A binder for this site on the Streptococcus DUF4325 domain-containing protein faces a mixed surface. Greasy side chains and tyrosine rings lie among hydroxyls and charges, and covering the former risks cutting the latter off from water. Here an 85-residue helical minibinder takes on that surface.

Target sequence: MEIVNVKEVIGSKLATSSDKGLLLYKILVEKVSNKEPVTVDFSDIKTVIPSFTNKAFGKLFDVINLTEYKDLIRYNEDINELFMDCINYSIENSTTKREQYKAEMNKMYQEIEEQNA

Starting binder: MTVEEIKERIDKLLIEIFDIYMDPKLNQKKFKKAWKDVNKKFKELLEEWKKIKNPKDKATIRSWLEDLYLGKKFFKKKIKEKLAQ

Computed backbone of the complex, before any changes:
């Protein structure tokens, strides 16, 4: 089982931006495309927020489904609960709640356009 | 605002949201006041996005704003759960 250390990949203890999420994504998408199981290790990470997990994990669902994700992606056993909540939120928005997410985004943009009309 | 300035403001706002959640002295009154400011800053960023003419930049900023919106929604829920205890 290969281990991908998040701190080493992103060069920071702060997993707080979409740019850093894309760095992890590029490694993970290669692994899942090759059917290679991986453990994503959040050791020494201080902070995780959804902008990171949307790109690192949510974006994987452009190329795999939930069954494949569960078969290939693991986490360190002591991962912080908030970090798991962020990851799961991103997965839900990319899978089971994708249409709800799209509807909420469209509502947001419509409200801005109506204010300026 | 430039694309880089918008990115810096988005990143800063995400950290501000996280800091509200992590505030050990947070109460309903502080939450309401802080969240009103968060909402104001978010709307200001949407207005700056509308001014962006370059299609590639506009799509990039849109993606960042969608991530910010989701983060804002996620932490609002976490804060409400924390305050309901």
């Amino acid at each position: 089982m290969e281990i991908v250390n998040v701190k080493e990949v992103i060069g920071s203890k702060l997993a707080t931006s979409s740019d850093k999420g894309l760095l992890l994504y590029k490694i993970l998408v290669e692994k899942v495309s090759n059917k290679e199981p991986v453990t994503v290790d959040f050791s020494d990470i201080k902070t995780v927020i959804p902008s990171f997990t949307n790109k690192a994990f949510g974006k994987l669902f452009d190329v795999i489904n939930l069954t494949e994700y569960k078969d290939l992606i693991r986490y360190n056993e002591d991962i912080n609960e908030l970090f798991m909540d962020c990851i799961n939120y991103s997965i839900e928005n990319s899978t089971t709640k994708r249409e709800q997410y799209k509807a909420e985004m469209n509502k947001m943009y419509q409200e801005i356009e109506e204010q300026n009309a | 605002m430039t694309v880089e300035e918008i990115k810096e403001r988005i990143d800063k706002l995400l950290i501000e949201i996280f800091d509200i959640y992590m505030d050990p002295k947070l109460n309903q009154k502080k939450f309401k006041k802080a969240w009103k400011d968060v909402n104001k800053k978010f709307k200001e960023l949407l207005e700056e996005w509308k001014k962006i003419k370059n299609p590639k930049d506009k799509a990039t900023i849109r993606s960042w704003l969608e991530d910010l919106y989701l983060g804002k929604k996620f932490f609002k829920k976490k804060i409400k759960e924390k305050l309901a205890q």

Every structure and outcome below is computed, with nothing measured at the bench. Each round mutates the running best, initially the starting binder, and is compared with it. Mutations carry forward only where stated. Mutated residues belong to the binder, and the partners they touch belong to the target.

## Round 1: Lys78→Tyr

Lys78, on helix 3, forms a salt bridge with the target's Asp85. Is the tyrosine variant worth making for tighter binding?

Prediction: No, it probably binds worse. Tyrosine rests against Asp85 but cannot pair with its charge, a likely cost.

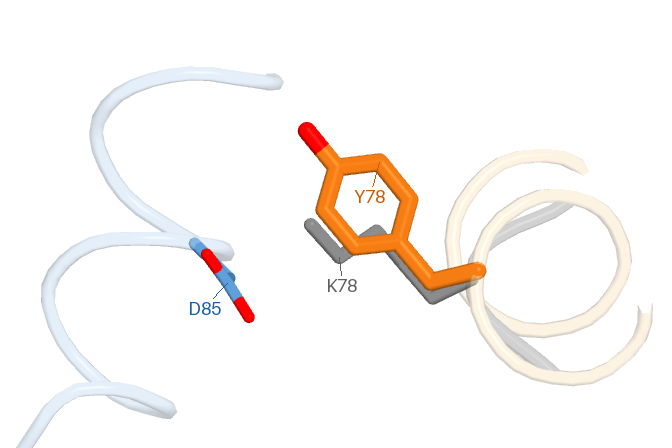
Lys78→Tyr beside target Asp85, with the old side chain gray, the new one orange and the target's residues blue. Only one of the repeated predictions is pictured each time, with dashes for its possible hydrogen bonds; a bond that most other predictions lack is treated as absent in the text.

## Round 2: Ile15→Gln and Gly71→Ile

Ile15, on helix 1, has no steady partner, while Gly71, on helix 3, grazes Pro50. What does this pair do to affinity?

Prediction: It lowers it sharply. No reliable bound arrangement emerges, so contacts cannot show which mutation is responsible.

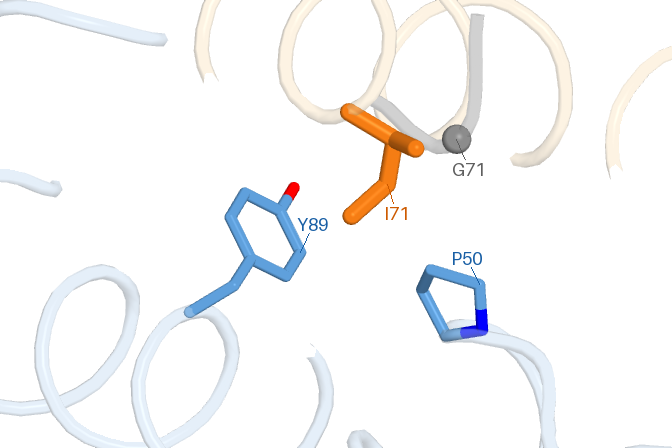
Gly71→Ile with target Pro50 and Tyr89.

## Round 3: Leu70→Glu and Lys73→Ile

On helix 3, Leu70 lies against Tyr89 and Tyr101, and Lys73 pairs with Glu104. Should these mutations get priority?

Prediction: No, binding falls. Glu70 gains a salt bridge to Arg98 but loses Tyr89, and Ile73 trades Glu104 for Tyr101. Either loss could outweigh the gains.

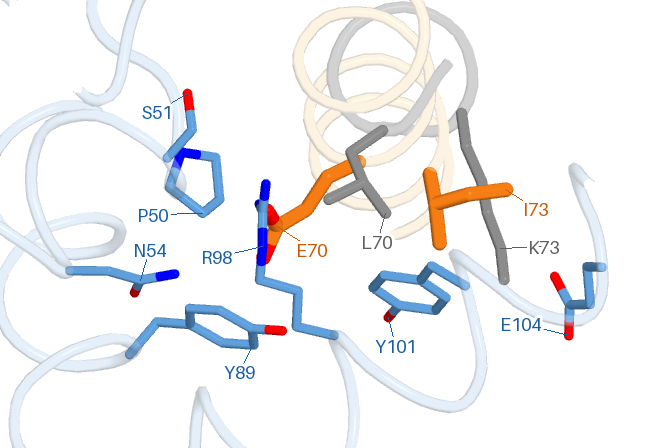
Leu70→Glu and Lys73→Ile with target Tyr89, Arg98, Tyr101 and Glu104.

## Round 4: Phe18→Gln and Phe74→Val

Phe18, on helix 1, touches Thr47. Phe74, on helix 3, sits in a pocket of Pro50, Leu82, Asp85, Cys86 and Tyr89. Does replacing both raise, lower or preserve binding?

Prediction: It lowers it. The binder's placement becomes uncertain. Valine may underfill the pocket, though the two effects cannot be separated.

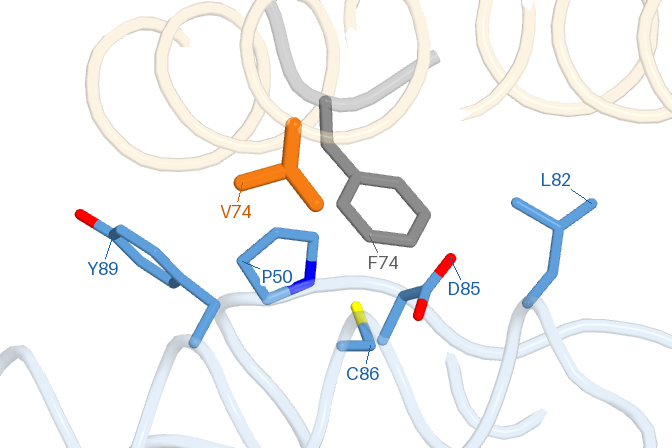
Phe74→Val among target Pro50, Leu82, Asp85, Cys86 and Tyr89.

## Round 5: Phe74→Lys

Here the ring in that pocket is replaced on its own. Is the effect on affinity positive, negative or null?

Prediction: Strongly negative. No convincing complex forms. A flexible, charged chain is probably a poor substitute for a flat ring, even with Asp85 nearby.

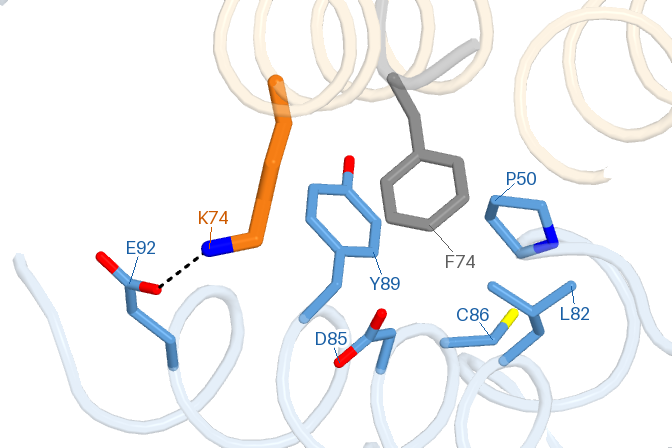
Phe74→Lys with target Pro50, Leu82, Asp85 and Tyr89.

## Round 6: Glu66→Gln and Phe74→Leu

Glu66, on helix 3, hydrogen-bonds to Tyr101 and Tyr109, while Phe74 occupies its pocket. Is this variant worth synthesizing?

Prediction: No, it probably binds far worse. Its position on the target is unresolved. Greasiness alone may not satisfy the pocket, but Gln66 could share the blame.

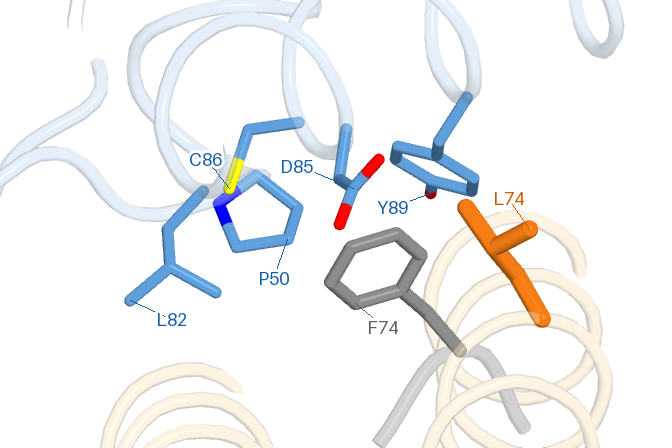
Phe74→Leu with target Pro50, Leu82, Cys86 and Tyr89.

## Round 7: Phe18→His

Phe18 leans on Thr47 in a target loop. What does histidine do to affinity?

Prediction: It raises it greatly. His18 keeps Thr47 and also reaches Ile49. A smaller, more polar ring may suit this partly polar loop better. The mutation joins the running best.

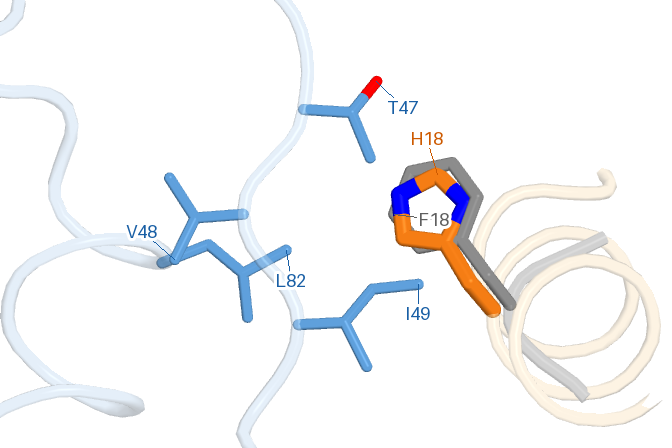
Phe18→His with target Thr47, Val48, Ile49 and Leu82.

## Round 8: Leu46→Met and Leu70→Val

Leu46, on helix 2, touches Ile112, and Leu70 now contacts Tyr89, Tyr101 and Met105. Does this pair deserve priority?

Prediction: No, binding drops. Met46 adds Met105 and Tyr109, but Val70 gives up Tyr101 and Met105 while picking up Asn93. Valine may be too short, although neither mutation is tested alone.

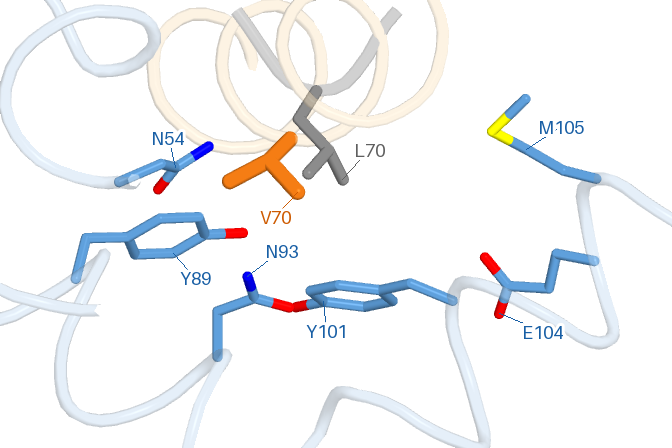
Leu70→Val with target Tyr89, Asn93, Tyr101 and Met105.

## Round 9: Leu70→Gln

Leu70 spans the patch from Tyr89 to Met105. Does glutamine strengthen, weaken or preserve binding?

Prediction: It weakens it greatly. Gln70 hydrogen-bonds to Asn54 and keeps both tyrosines, but loses Met105. The new bond probably fails to repay the cost of burying a polar amide.

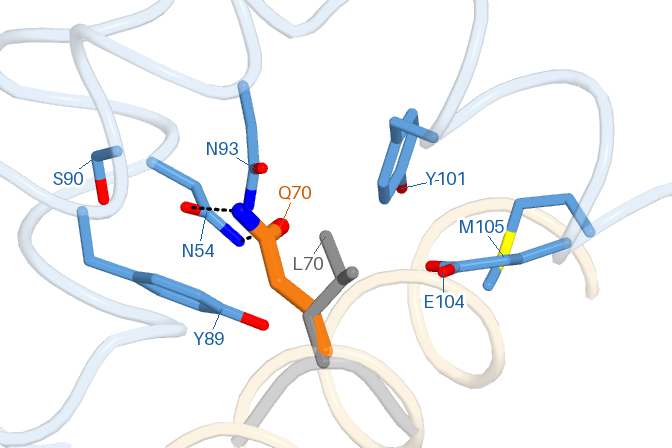
Leu70→Gln with target Asn54, Tyr89, Tyr101 and Met105.

## Round 10: Glu16→Leu and Leu70→Gln

Glu16, on helix 1, has no lasting target contact, and Leu70 sits against the same patch. Is the combined effect positive, negative or null?

Prediction: Strongly negative. Leu16 finds no partner. Gln70 bonds to Tyr89 and Asn93 this time, again suggesting that hydrogen bonds cannot replace nonpolar packing here.

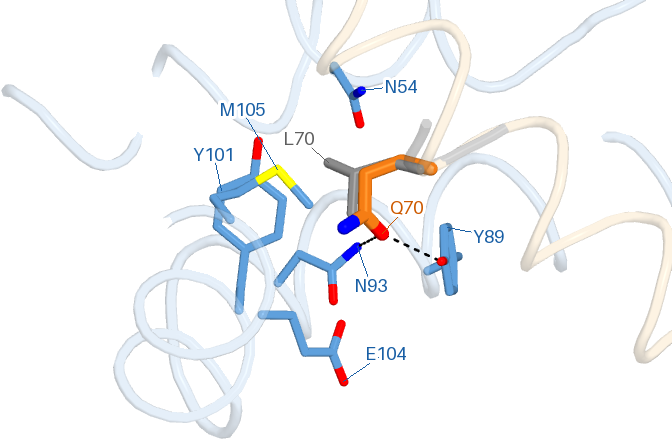
Leu70→Gln with target Tyr89, Asn93 and Tyr101.

## Round 11: Lys43→Arg

Lys43, on helix 2, only brushes Gln115. Is the arginine variant worth making?

Prediction: Probably not, as binding looks unchanged. Arg43 holds no steady contact, consistent with a swap of like charges at the rim.

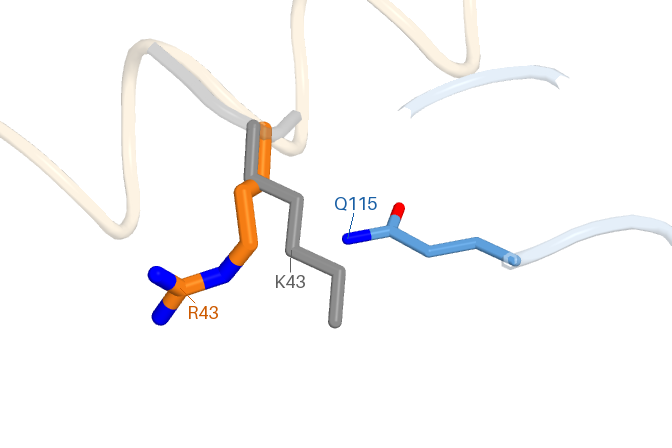
Lys43→Arg near target Gln115.

## Round 12: Ile15→Tyr

Ile15 now skims Thr16 and Ile49. What does tyrosine do to affinity?

Prediction: It lowers it sharply. Tyr15 meets Thr16 and hydrogen-bonds to it, but binder Arg62 loses its bond to Tyr109 and binder Leu70 loses Met105. The bulky ring may shift how the binder sits.

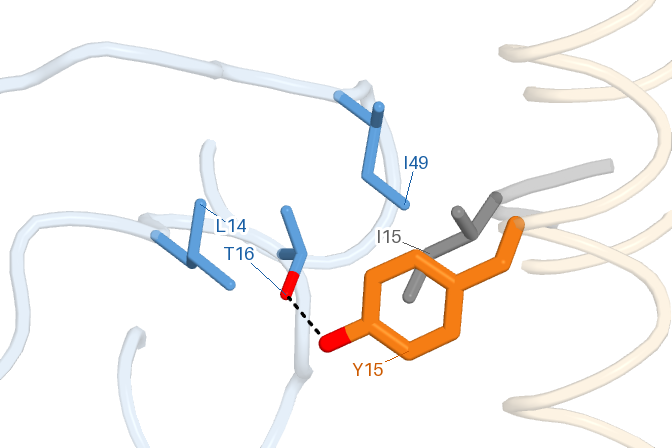
Ile15→Tyr with target Leu14, Thr16 and Ile49.

## Round 13: Glu66→Trp

Glu66 rests on Met105 and hydrogen-bonds to Tyr101 and Tyr109. Should tryptophan be a priority?

Prediction: No, binding falls. Trp66 lies against Tyr101 and Met105, with only a backbone hydrogen bond to Tyr109. The ring may also crowd binder Tyr69 and Leu70, which both lose Met105.

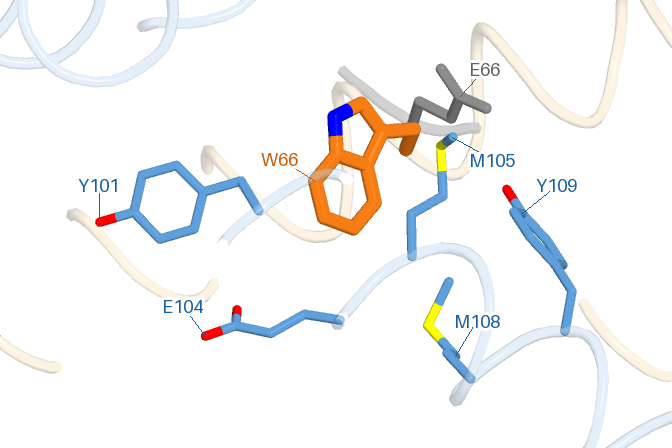
Glu66→Trp with target Tyr101, Met105 and Tyr109.

## Round 14: Phe74→Asp

Phe74 touches Asp85 as well as the pocket's greasier walls. Does aspartate raise, lower or preserve binding?

Prediction: It lowers it severely. No dependable docking remains. Aspartate likely leaves the pocket unfilled while bringing two negative charges together.

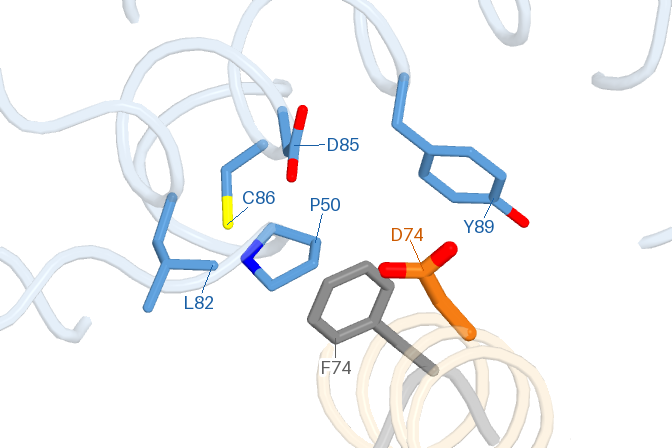
Phe74→Asp with target Pro50, Leu82, Asp85 and Tyr89.

## Round 15: Gly71→Thr

Gly71, lacking a side chain, scarcely reaches Pro50. Is threonine's effect positive, negative or null?

Prediction: Strongly positive. Thr71 nestles against Ile49 and Pro50 and hydrogen-bonds to Ser51's side chain and backbone. It seems to fill a gap, offering a methyl to the nonpolar side and a hydroxyl to the polar one. The running best now carries His18 and Thr71.

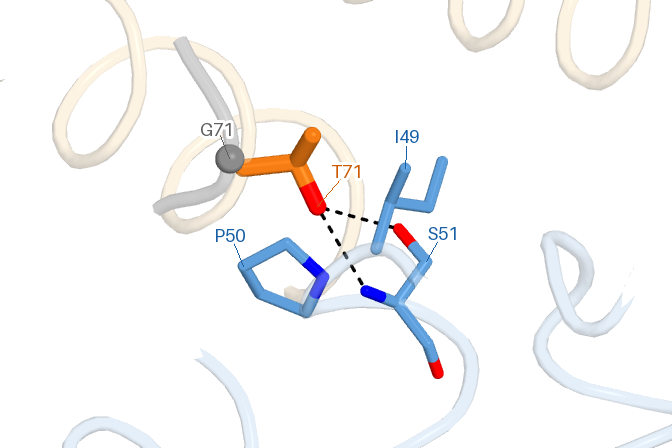
Gly71→Thr with target Ile49, Pro50 and Ser51.

## Round 16: Leu14→Gly and Glu66→Asp

In the running best, binder Leu14, on helix 1, touches Ile49 and Ser51, while Glu66 touches only Met105. Is this variant worth synthesizing?

Prediction: Yes, it likely binds more tightly. Gly14 hardly meets Ile49, but Asp66 keeps Met105 and adds packing and hydrogen bonds with Tyr109. The shorter acid may fit better, though the credit cannot be divided. Both mutations carry forward.

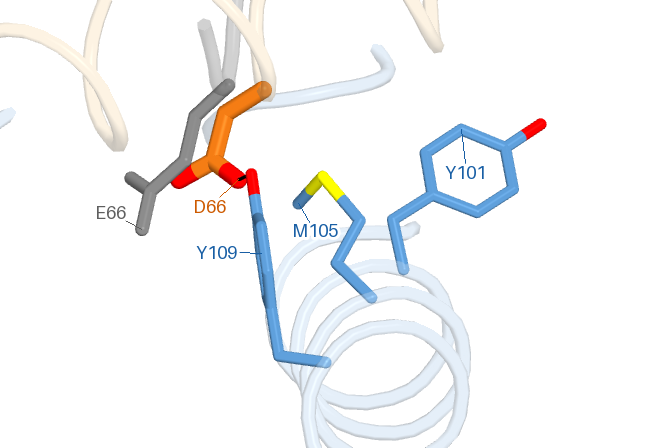
Glu66→Asp with target Tyr101, Met105 and Tyr109.

## Round 17: Lys58→Gln and Phe74→His

Lys58, on helix 3, grazes Glu113, and Phe74 still fills its pocket. What do these mutations do to affinity?

Prediction: They leave it about unchanged. Gln58 has no steady partner. His74 keeps Pro50 and Tyr89 and hydrogen-bonds to Asp85, which may offset losing Leu82 and Cys86.

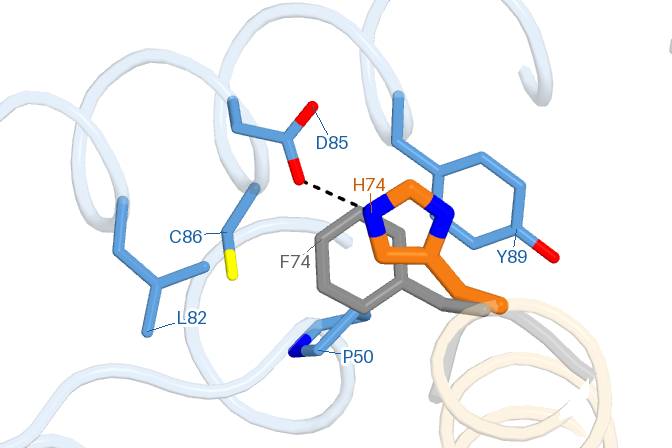
Phe74→His with target Pro50, Asp85 and Tyr89.

## Round 18: Lys43→Arg and Leu70→Met

Lys43 now touches Ile112, and Leu70 contacts Tyr89, Asn93, Tyr101 and Met105. Is there reason to prioritize this pair?

Prediction: None in particular, as binding is about the same. Arg43 adds a hydrogen bond to Gln115. Met70 keeps both tyrosines and Met105, apparently doing much the same nonpolar job as leucine.

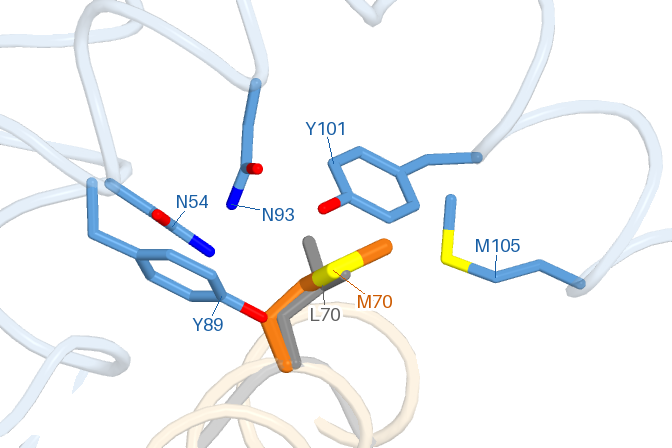
Leu70→Met with target Tyr89, Tyr101 and Met105.

## What this target wants

The best design overall comes from round 16 and combines Leu14→Gly, Phe18→His, Glu66→Asp and Gly71→Thr. It is predicted to bind far better than the start, with a confidently modelled interface.

Final binder: MTVEEIKERIDKLGIEIHDIYMDPKLNQKKFKKAWKDVNKKFKELLEEWKKIKNPKDKATIRSWLDDLYLTKKFFKKKIKEKLAQ

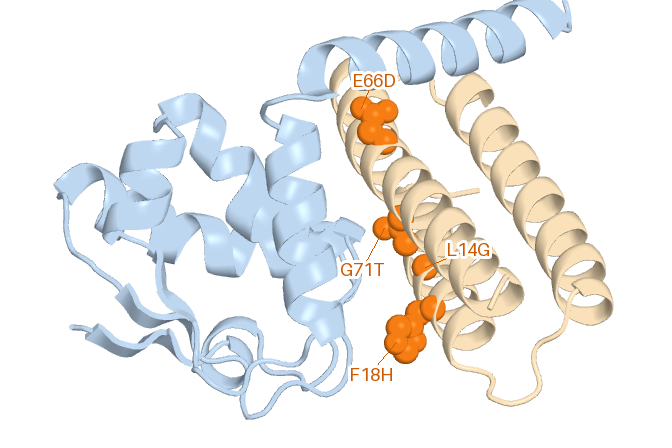
The final complex, with the target pale blue, the binder pale orange and side chains that differ from the start as orange spheres.

The predictions favor an interface carried by binder helix 3. Position 74 suits a flat ring against target Pro50 and Tyr89: phenylalanine, or histidine in the one pairing tried. Position 70 suits a nonpolar chain, leucine or methionine, long enough to reach Tyr89, Tyr101 and Met105. Aspartate at 66 is favored beside target Tyr109, at least together with Gly14.

The clearest predicted gains lie along the target's Thr47 to Ser51 stretch, where binder His18 and Thr71 combine close packing with some polarity.

The predictions also favor keeping binder Lys78 paired with Asp85, and possibly Lys73 with Glu104. They argue against charged residues at 74, polar ones at 70 and bulky rings at 15 or 66. An extra hydrogen bond is a poor reason to accept a mutation that disturbs the packing around it.